Side-chain changes in a minibinder against a DUF6156 family protein

The chosen site on the DUF6156 family protein from Methylovulum posed a problem of mixed chemistry. Its strands and loops placed aromatic and aliphatic side chains beside hydroxyls, amides and charges of both signs, so a helical partner had to cover greasy surface without stranding polar groups. All structures and binding effects described here were computed, not measured.

Target sequence: MNDKPLMNDTTARYFLSYSSVKLPLKLVNEITEADLNYRNFYYRGYYDAAGQLLHCQKIVYNEEASEHHYRYDENGMLVWAQISEDDEVREIDL

Starting binder sequence: SEELRIAKARLMAALAELLSKYDDEKVDQVAKEIFGILVNGGSLEEIYQAADQVDSLIDEFKDEDPELASSLKKVLNRLVDYYEAAHQYEASQ

Predicted complex (target, then binder):
């Protein structure tokens, strides 16, 4: 059985940075899609209906530099992460 | 800050790897400039300008030396991380 990530097809949100090295990343300094034309680097994040970050990408000069995927249990606790960076993929079970 | 220290260390490692594999005058010049920023504590503007220079080199090499361009992209990614960590540090002061 293929375990598909739980994704709500919601509008992407855009951010200038994140505030912590802990997982899941906390994206901060939200900007509008119109502001992207003036930025060489930013983050694109997708959230579920409960406000949990499901997936995010670091965009550097119009290319994806890294990508994070997250899964949560019923209590909202992070239980799995996948980090793609430098052509490497790492999985973390919590 | 711990985030700034980590970002600096990762950038230093990417630069060292780049220089261990490639011998190019333009690459050496940009790497020296970034090392100077890291040692002396460059401004956000200096870090941003270094990122622009690395991106220009990526564009220059992407068709001629894709492996070098890929190594430069890793450096660019680490430099952006350093920029963000430095920005957060300044905001906390």
């Amino acid at each position: 059985m293929n375990d598909k990530p739980l994704m709500n097809d919601t509008t992407a949100r855009y951010f200038l940075s994140y505030s912590s090295v802990k997982l899941p990343l906390k994206l901060v300094n939200e900007i509008t899609e119109a502001d992207l034309n003036y930025r060489n680097f930013y983050y694109r994040g997708y959230y579920d209906a409960a406000g949990q970050l499901l997936h995010c990408q670091k965009i550097v000069y119009n290319e994806e530099a890294s990508e994070h995927h997250y899964r949560y249990d019923e209590n909202g606790m992070l239980v799995w992460a996948q980090i793609s960076e430098d052509d490497e993929v790492r999985e973390i079970d919590l | 800050s711990e985030e700034l220290r980590i970002a600096k260390a990762r950038l230093m490692a990417a630069l060292a790897e780049l220089l261990s594999k490639y011998d190019d005058e333009k690459v050496d010049q940009v790497a020296k400039e970034i090392f100077g920023i890291l040692v002396n504590g460059g401004s956000l503007e200096e870090i941003y300008q270094a990122a622009d220079q690395v991106d220009s080199l990526i564009d220059e090499f992407k068709d001629e030396d894709p492996e070098l361009a890929s190594s430069l992209k890793k450096v660019l990614n680490r430099l952006v991380d350093y920029y963000e960590a430095a920005h957060q540090y300044e905001a906390s002061q």

The 93-residue starting design, which served as the first lead, faced the target mainly with helices 3 and 4. Every change was made in the binder, and each mutant was built from the current lead and compared with it.

1. Val80Ile left predicted binding unchanged. In helix 4, isoleucine lay against target Phe41 and Val60 just as valine had. This hydrophobic patch apparently had room for another methylene group but did not reward it, and valine was retained.

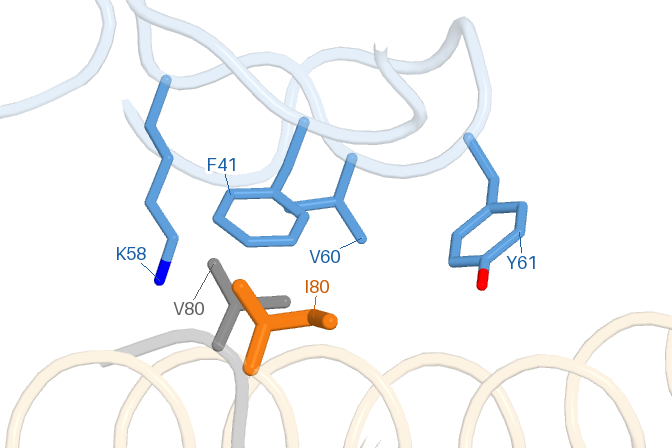
Val80Ile is shown near target Phe41, Lys58, Val60 and Tyr61, with the old side chain gray, the new one orange and target residues blue. Only one of the repeated predictions is pictured each time, with dashes for its possible hydrogen bonds; the description keeps to bonds found in a majority of the models.

2. Arg10His with Asp52Glu performed on a par with the current lead in silico and was not adopted. His10 in helix 1 gave up arginine's salt bridge to target Glu85, suggesting that this pair was dispensable. In helix 3, the longer Glu52 still hydrogen-bonded to target Asn40 and Tyr61, although it lost aspartate's backbone hydrogen bond with the latter.

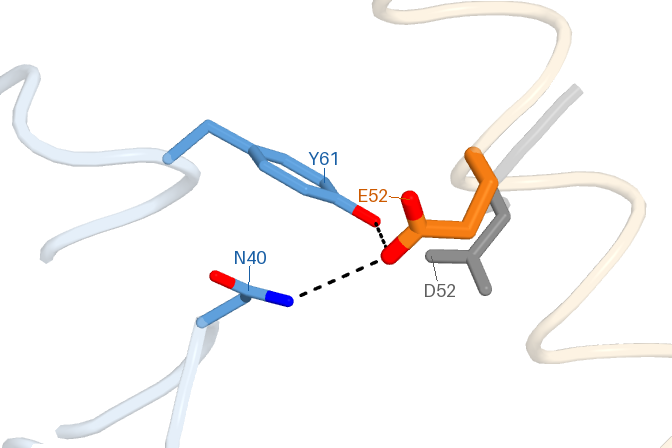
Asp52Glu is shown with target Asn40 and Tyr61.

3. Tyr48Gln, Leu76Phe and Asn77Lys together were predicted to diminish binding sharply. No reliable complex emerged, so only the old contacts offered clues. Tyr48 in helix 3 had rested on target Asn40 and Phe41; in helix 4, Leu76 had covered target Val60 and Tyr61, and Asn77 had hydrogen-bonded to target Lys58 and Glu85. Losing a ring, crowding the leucine site or bringing two lysines together could each have been responsible.

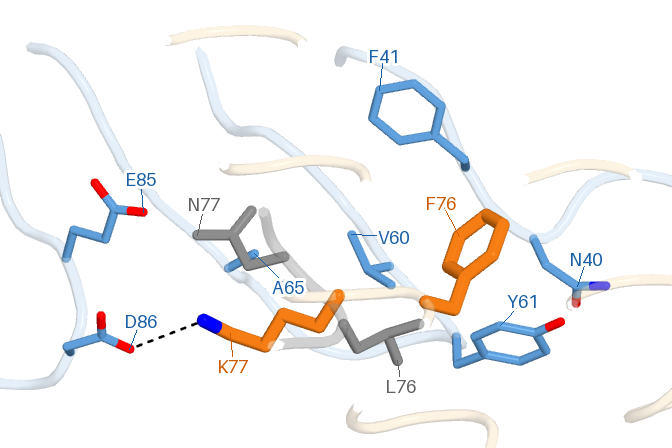
Asn77Lys and Leu76Phe are shown with target Asn40, Phe41, Val60, Tyr61, Ala65, Glu85 and Asp86.

4. The mutant carrying Val39Asp, Lys74Glu and Arg78Glu was far inferior by the score. Its placement was uncertain. In helix 4, Lys74 had touched target Asp86 and Arg78 had formed salt bridges with target Glu85 and Asp86, so two new carboxylates may have been repelled. Val39 had no persistent target contact, but a charge there could have disturbed helix 2.

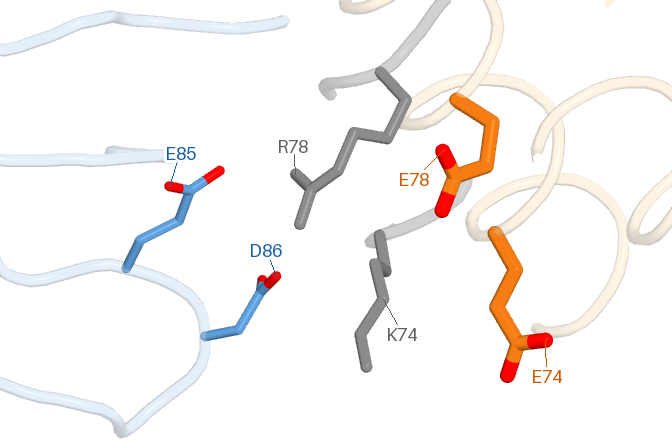
Arg78Glu and Lys74Glu are shown with target Glu85 and Asp86.

5. With Asp52Glu, Lys74Ala and Asp81Ser, the modelled interaction got weaker. No dependable arrangement was found. Since Glu52 had been tolerated in mutant 2, suspicion fell on helix 4, where alanine shortened the side chain touching target Asp86 and serine removed the charge paired with target Lys58.

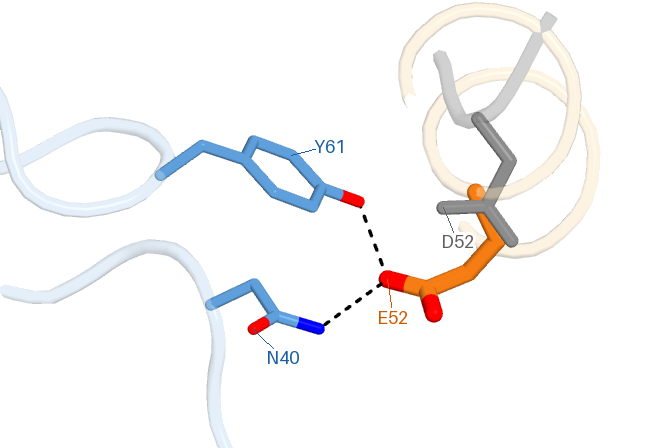
Asp52Glu is drawn beside target Asn40 and Tyr61.

6. Tyr48Trp with Leu76Ala underperformed by a wide margin in silico. The binder could not be positioned with confidence. Tryptophan may have been too broad for the space by target Asn40 and Phe41, or alanine too small to cover target Val60 and Tyr61.

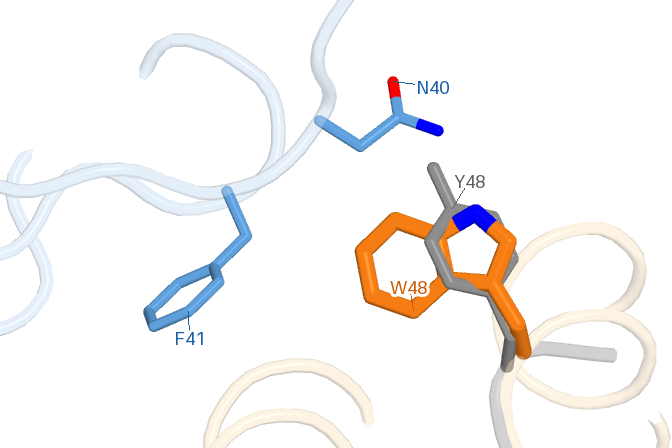
Tyr48Trp is shown with target Asn40 and Phe41.

7. Arg10Lys and Ala51Leu made no appreciable difference to predicted binding and were set aside. Lys10 kept the charge but not the salt bridge to target Glu85. In helix 3, Ala51 had only grazed target Tyr61, whereas leucine reached both that ring and target Phe41. Binder Tyr48 meanwhile stopped leaning on target Asn40, so gains and losses may have cancelled.

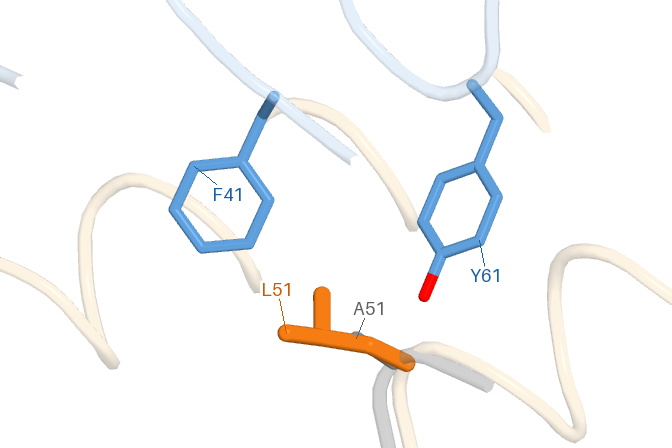
Ala51Leu is shown with target Phe41 and Tyr61.

8. Combining Asp55Arg, Lys73Glu and Arg78Phe greatly reduced predicted binding. The resulting geometry was unreliable. Asp55 in helix 3 had lain against target Tyr61, while Lys73 in helix 4 had paired with target Glu63, which a glutamate would be expected to repel. Phe78 also forfeited the charge that had engaged target Glu85 and Asp86. No single cause could be isolated.

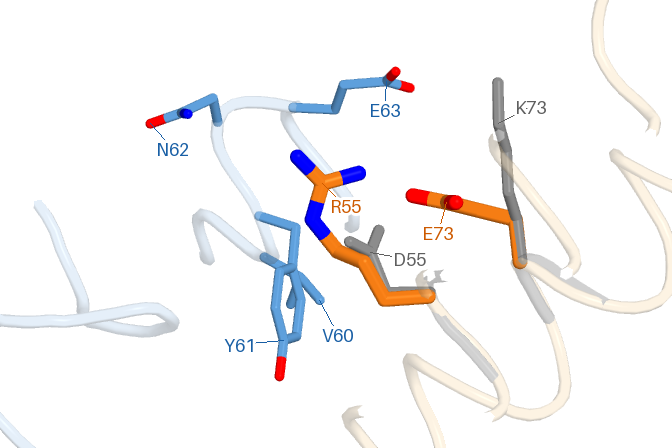
Asp55Arg and Lys73Glu, laid onto the earlier design's pose, are shown with target Val60, Tyr61, Asn62 and Glu63.

9. Asp52Trp with Gln88Tyr was inferior by the score. Neither new ring could be located reliably. Asp52 had hydrogen-bonded to target Asn40 and Tyr61, and Gln88, late in helix 4, to the backbone of target Tyr18. Large aromatics may have fitted these polar positions poorly.

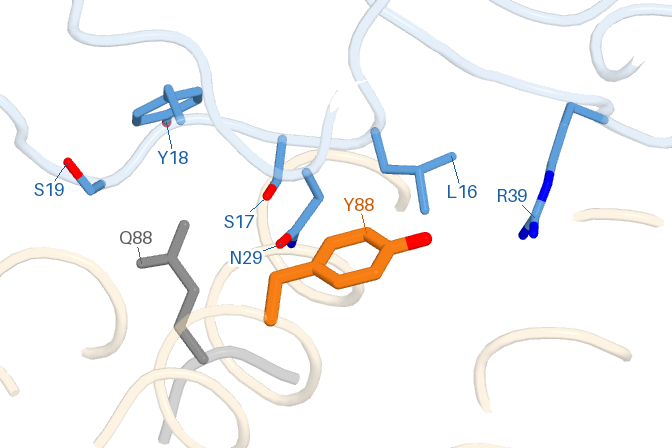
Gln88Tyr, laid onto the earlier design's pose, is shown with target Leu16, Ser17, Tyr18, Ser19, Asn29 and Arg39.

10. Val80Met and Tyr83Met weakened the modelled interaction. Met80 kept target Phe41 but left Val60 for Tyr43 and Lys58, and Met83, a turn further along helix 4, lost tyrosine's contact with Phe41. Binder Tyr48 disengaged from target Asn40 and Phe41, while binder Asp55 gained hydrogen bonds to target Asn40 and Tyr61. These seemingly did not compensate for thinner coverage of the hydrophobic patch.

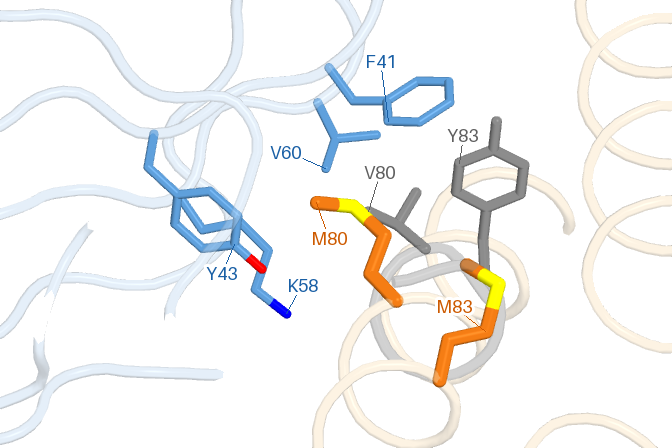
Val80Met and Tyr83Met are shown with target Phe41, Tyr43, Lys58 and Val60.

11. Predicted binding was essentially unchanged by Lys74Glu with Gln88Glu, and the current lead stood. Glu74 sat near the like charge of target Asp86, and Glu88 lost glutamine's hydrogen bond to the target Tyr18 backbone. A new salt bridge from binder Glu84 to target Lys58 may have offset both. Glu74 alone therefore seemed unlikely to explain mutant 4.

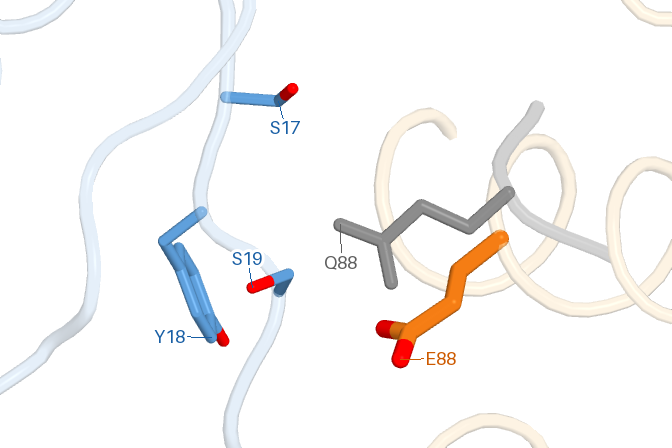
Gln88Glu is shown with target Ser17, Tyr18 and Ser19.

12. Tyr83Lys was predicted to boost binding, and this mutant became the current lead. Like tyrosine, lysine lay against target Phe41, presumably through its methylene groups. Binder Glu84 gained a hydrogen bond to target Ser17, but binder Tyr48 and Asp52 lost theirs to target Asn40. The gain belonged to this one change, although the contacts did not clearly explain it.

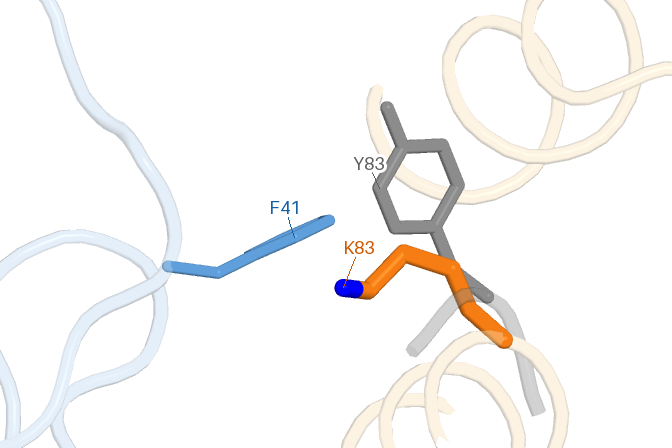
Tyr83Lys is shown with target Phe41.

13. Ala51Met made the modelled interaction much weaker. No trustworthy complex was obtained. In the current lead, alanine sat directly against target Phe41, so a longer side chain may have lacked room in this particular arrangement.

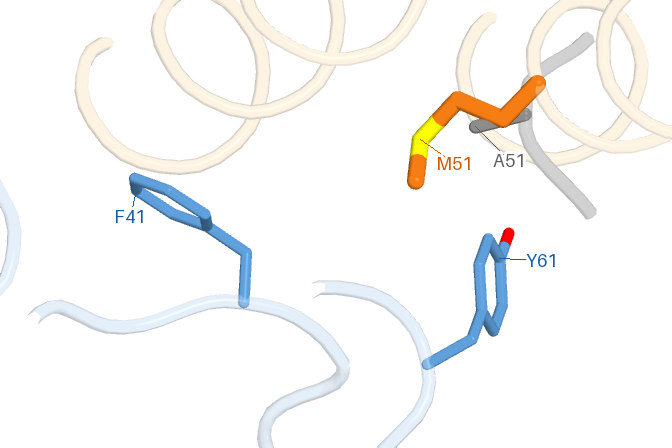
Ala51Met is shown with target Phe41 and Tyr61.

14. The mutant with Lys62Arg, Lys74Arg and Gln88His outperformed the current lead in silico and replaced it. In helix 3, Arg62 formed a salt bridge to target Glu63, where lysine had made no lasting contact. Arg74 still touched target Asp86, and His88 preserved the hydrogen bond to the target Tyr18 backbone, though not the contact with Ser19. Binder Ala51 also settled against target Tyr61. The new ion pair was a plausible but unproven source of the gain.

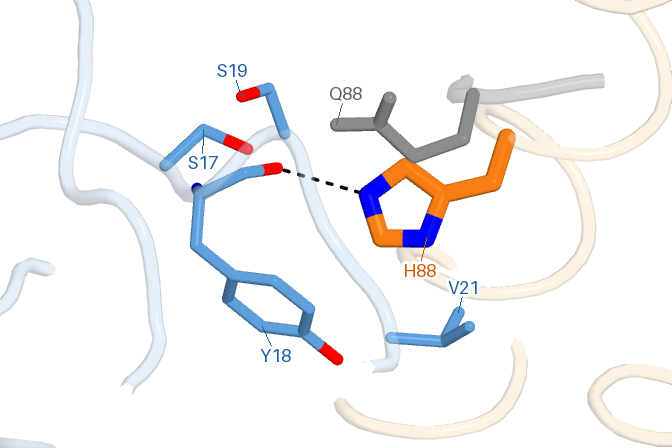
Gln88His is shown with target Ser17, Tyr18, Ser19 and Val21.

15. Tyr48Arg with Asp81Thr was predicted to diminish binding severely. Arg48 abandoned tyrosine's contact with target Phe41, and Thr81 offered target Lys58 only a hydrogen bond in place of a salt bridge. Relieving the like-charge approach of Asp81 to target Glu85 evidently did not repay these losses.

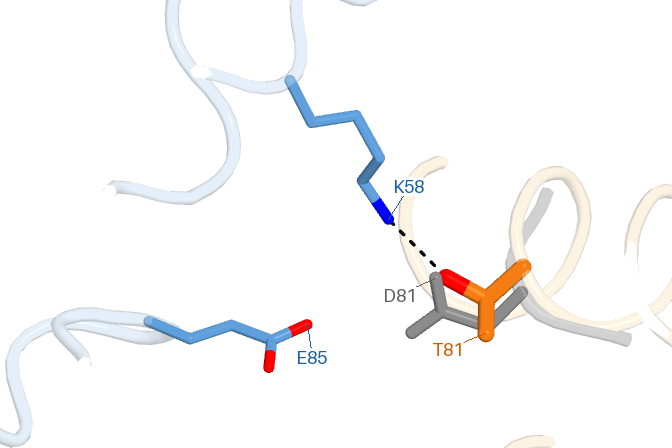
Asp81Thr is shown with target Lys58 and Glu85.

16. Lys73Arg and Glu84Arg together greatly reduced predicted binding. Arg73 kept the salt bridge to target Glu63. In helix 4, Arg84 traded glutamate's hydrogen bond to target Ser17 for bonds to target Tyr18, against which binder His88 no longer lay. The contacts hardly accounted for so large a loss, though the charge reversal was the more drastic change.

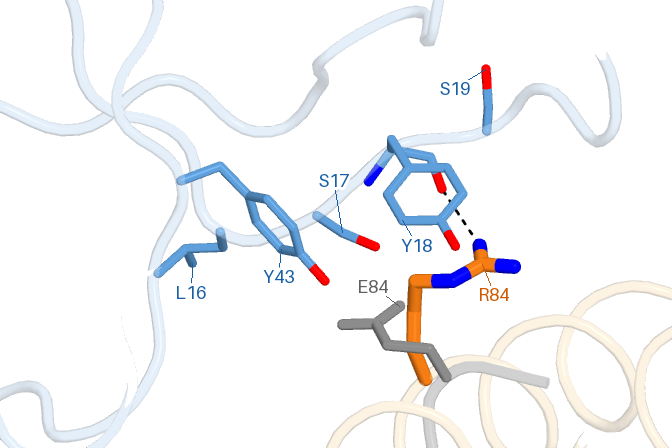
Glu84Arg is shown with target Leu16, Ser17, Tyr18, Ser19 and Tyr43.

17. Leu18Ile with Asp55Arg was superior by the score, and both changes were carried forward. Binder position 18, in helix 1, made no sustained target contact with either side chain. Arg55 stayed against target Tyr61 and added a salt bridge to target Glu63, making it the likelier contributor and suggesting that the other changes had compromised mutant 8. Binder Glu84 and His88 gained contacts with target Tyr43 and Ser19, respectively, while binder Lys83 left target Phe41.

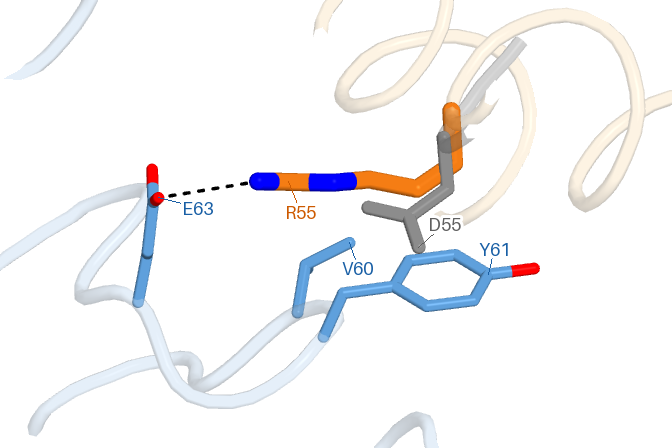
Asp55Arg is shown with target Val60, Tyr61 and Glu63.

18. Ala51Met with Arg78Asp improved predicted binding and became the current lead. Whereas alanine had touched target Tyr61, Met51 lay against target Asn40 and Phe41. Asp78 surrendered the salt bridges to target Glu85 and Asp86. Helix 3 rearranged its contacts: Asp52 exchanged hydrogen bonds with target Tyr61 for one with Asn40, Arg55 left target Glu63 for the Arg39 backbone, and Ile58 met target Tyr61. The contrast with mutant 13 suggested that methionine needed the intervening changes, Asp78, or both.

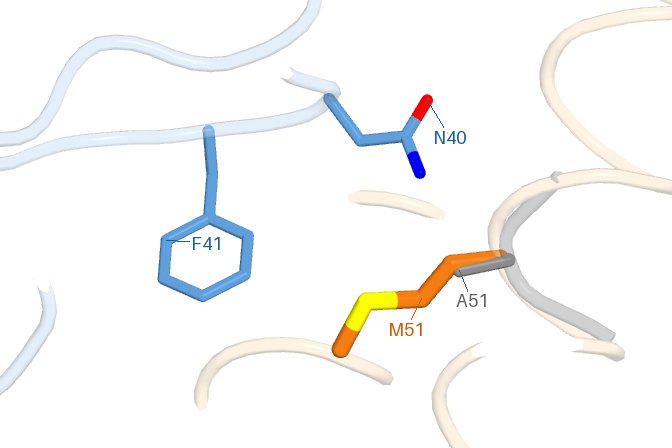
Ala51Met is shown with target Asn40 and Phe41, the old binder laid onto the new pose.

Mutant 18 was the best design overall, with a confidently modelled interface and predicted binding far better than at the start. It carried Leu18Ile, Ala51Met, Asp55Arg, Lys62Arg, Lys74Arg, Arg78Asp, Tyr83Lys and Gln88His.

Final binder sequence: SEELRIAKARLMAALAEILSKYDDEKVDQVAKEIFGILVNGGSLEEIYQAMDQVRSLIDEFRDEDPELASSLKRVLNDLVDYKEAAHHYEASQ

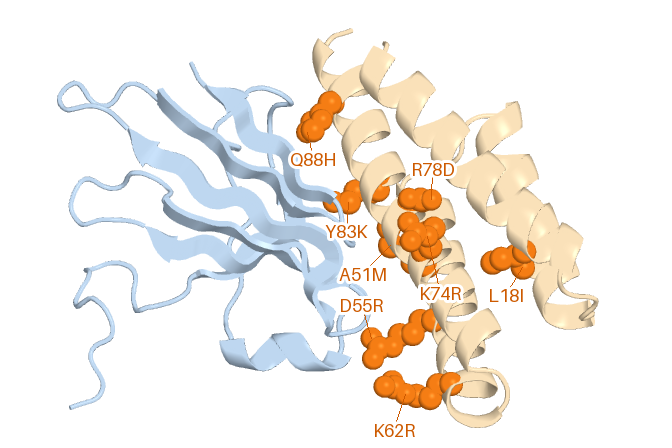
The whole final complex is shown with the target pale blue, the binder pale orange and side chains that differ from the start as orange spheres.

The predictions favored close coverage of target Phe41, Val60 and Tyr61, supplied by an aromatic residue at binder position 48, moderately sized aliphatics at 58, 76 and 80, and the long chains of Arg55 and Lys83. Met51 suited this surface only in the later background. Around it, they favored matched polar partners: binder Asp52 for target Asn40, Lys73 for target Glu63, Asn77 and Asp81 for target Lys58, Glu84 for target Ser17 and Tyr43, and a hydrogen-bond donor such as His88 for the target Tyr18 backbone. Salt bridges from binder positions 10 and 78 appeared expendable. The predictions disfavored mutants that replaced binder Tyr48 or Leu76, neutralized Asp81, reversed the charge at 73 or 84, or put large aromatics at 52 and 88, although each of these changes was tested only alongside others.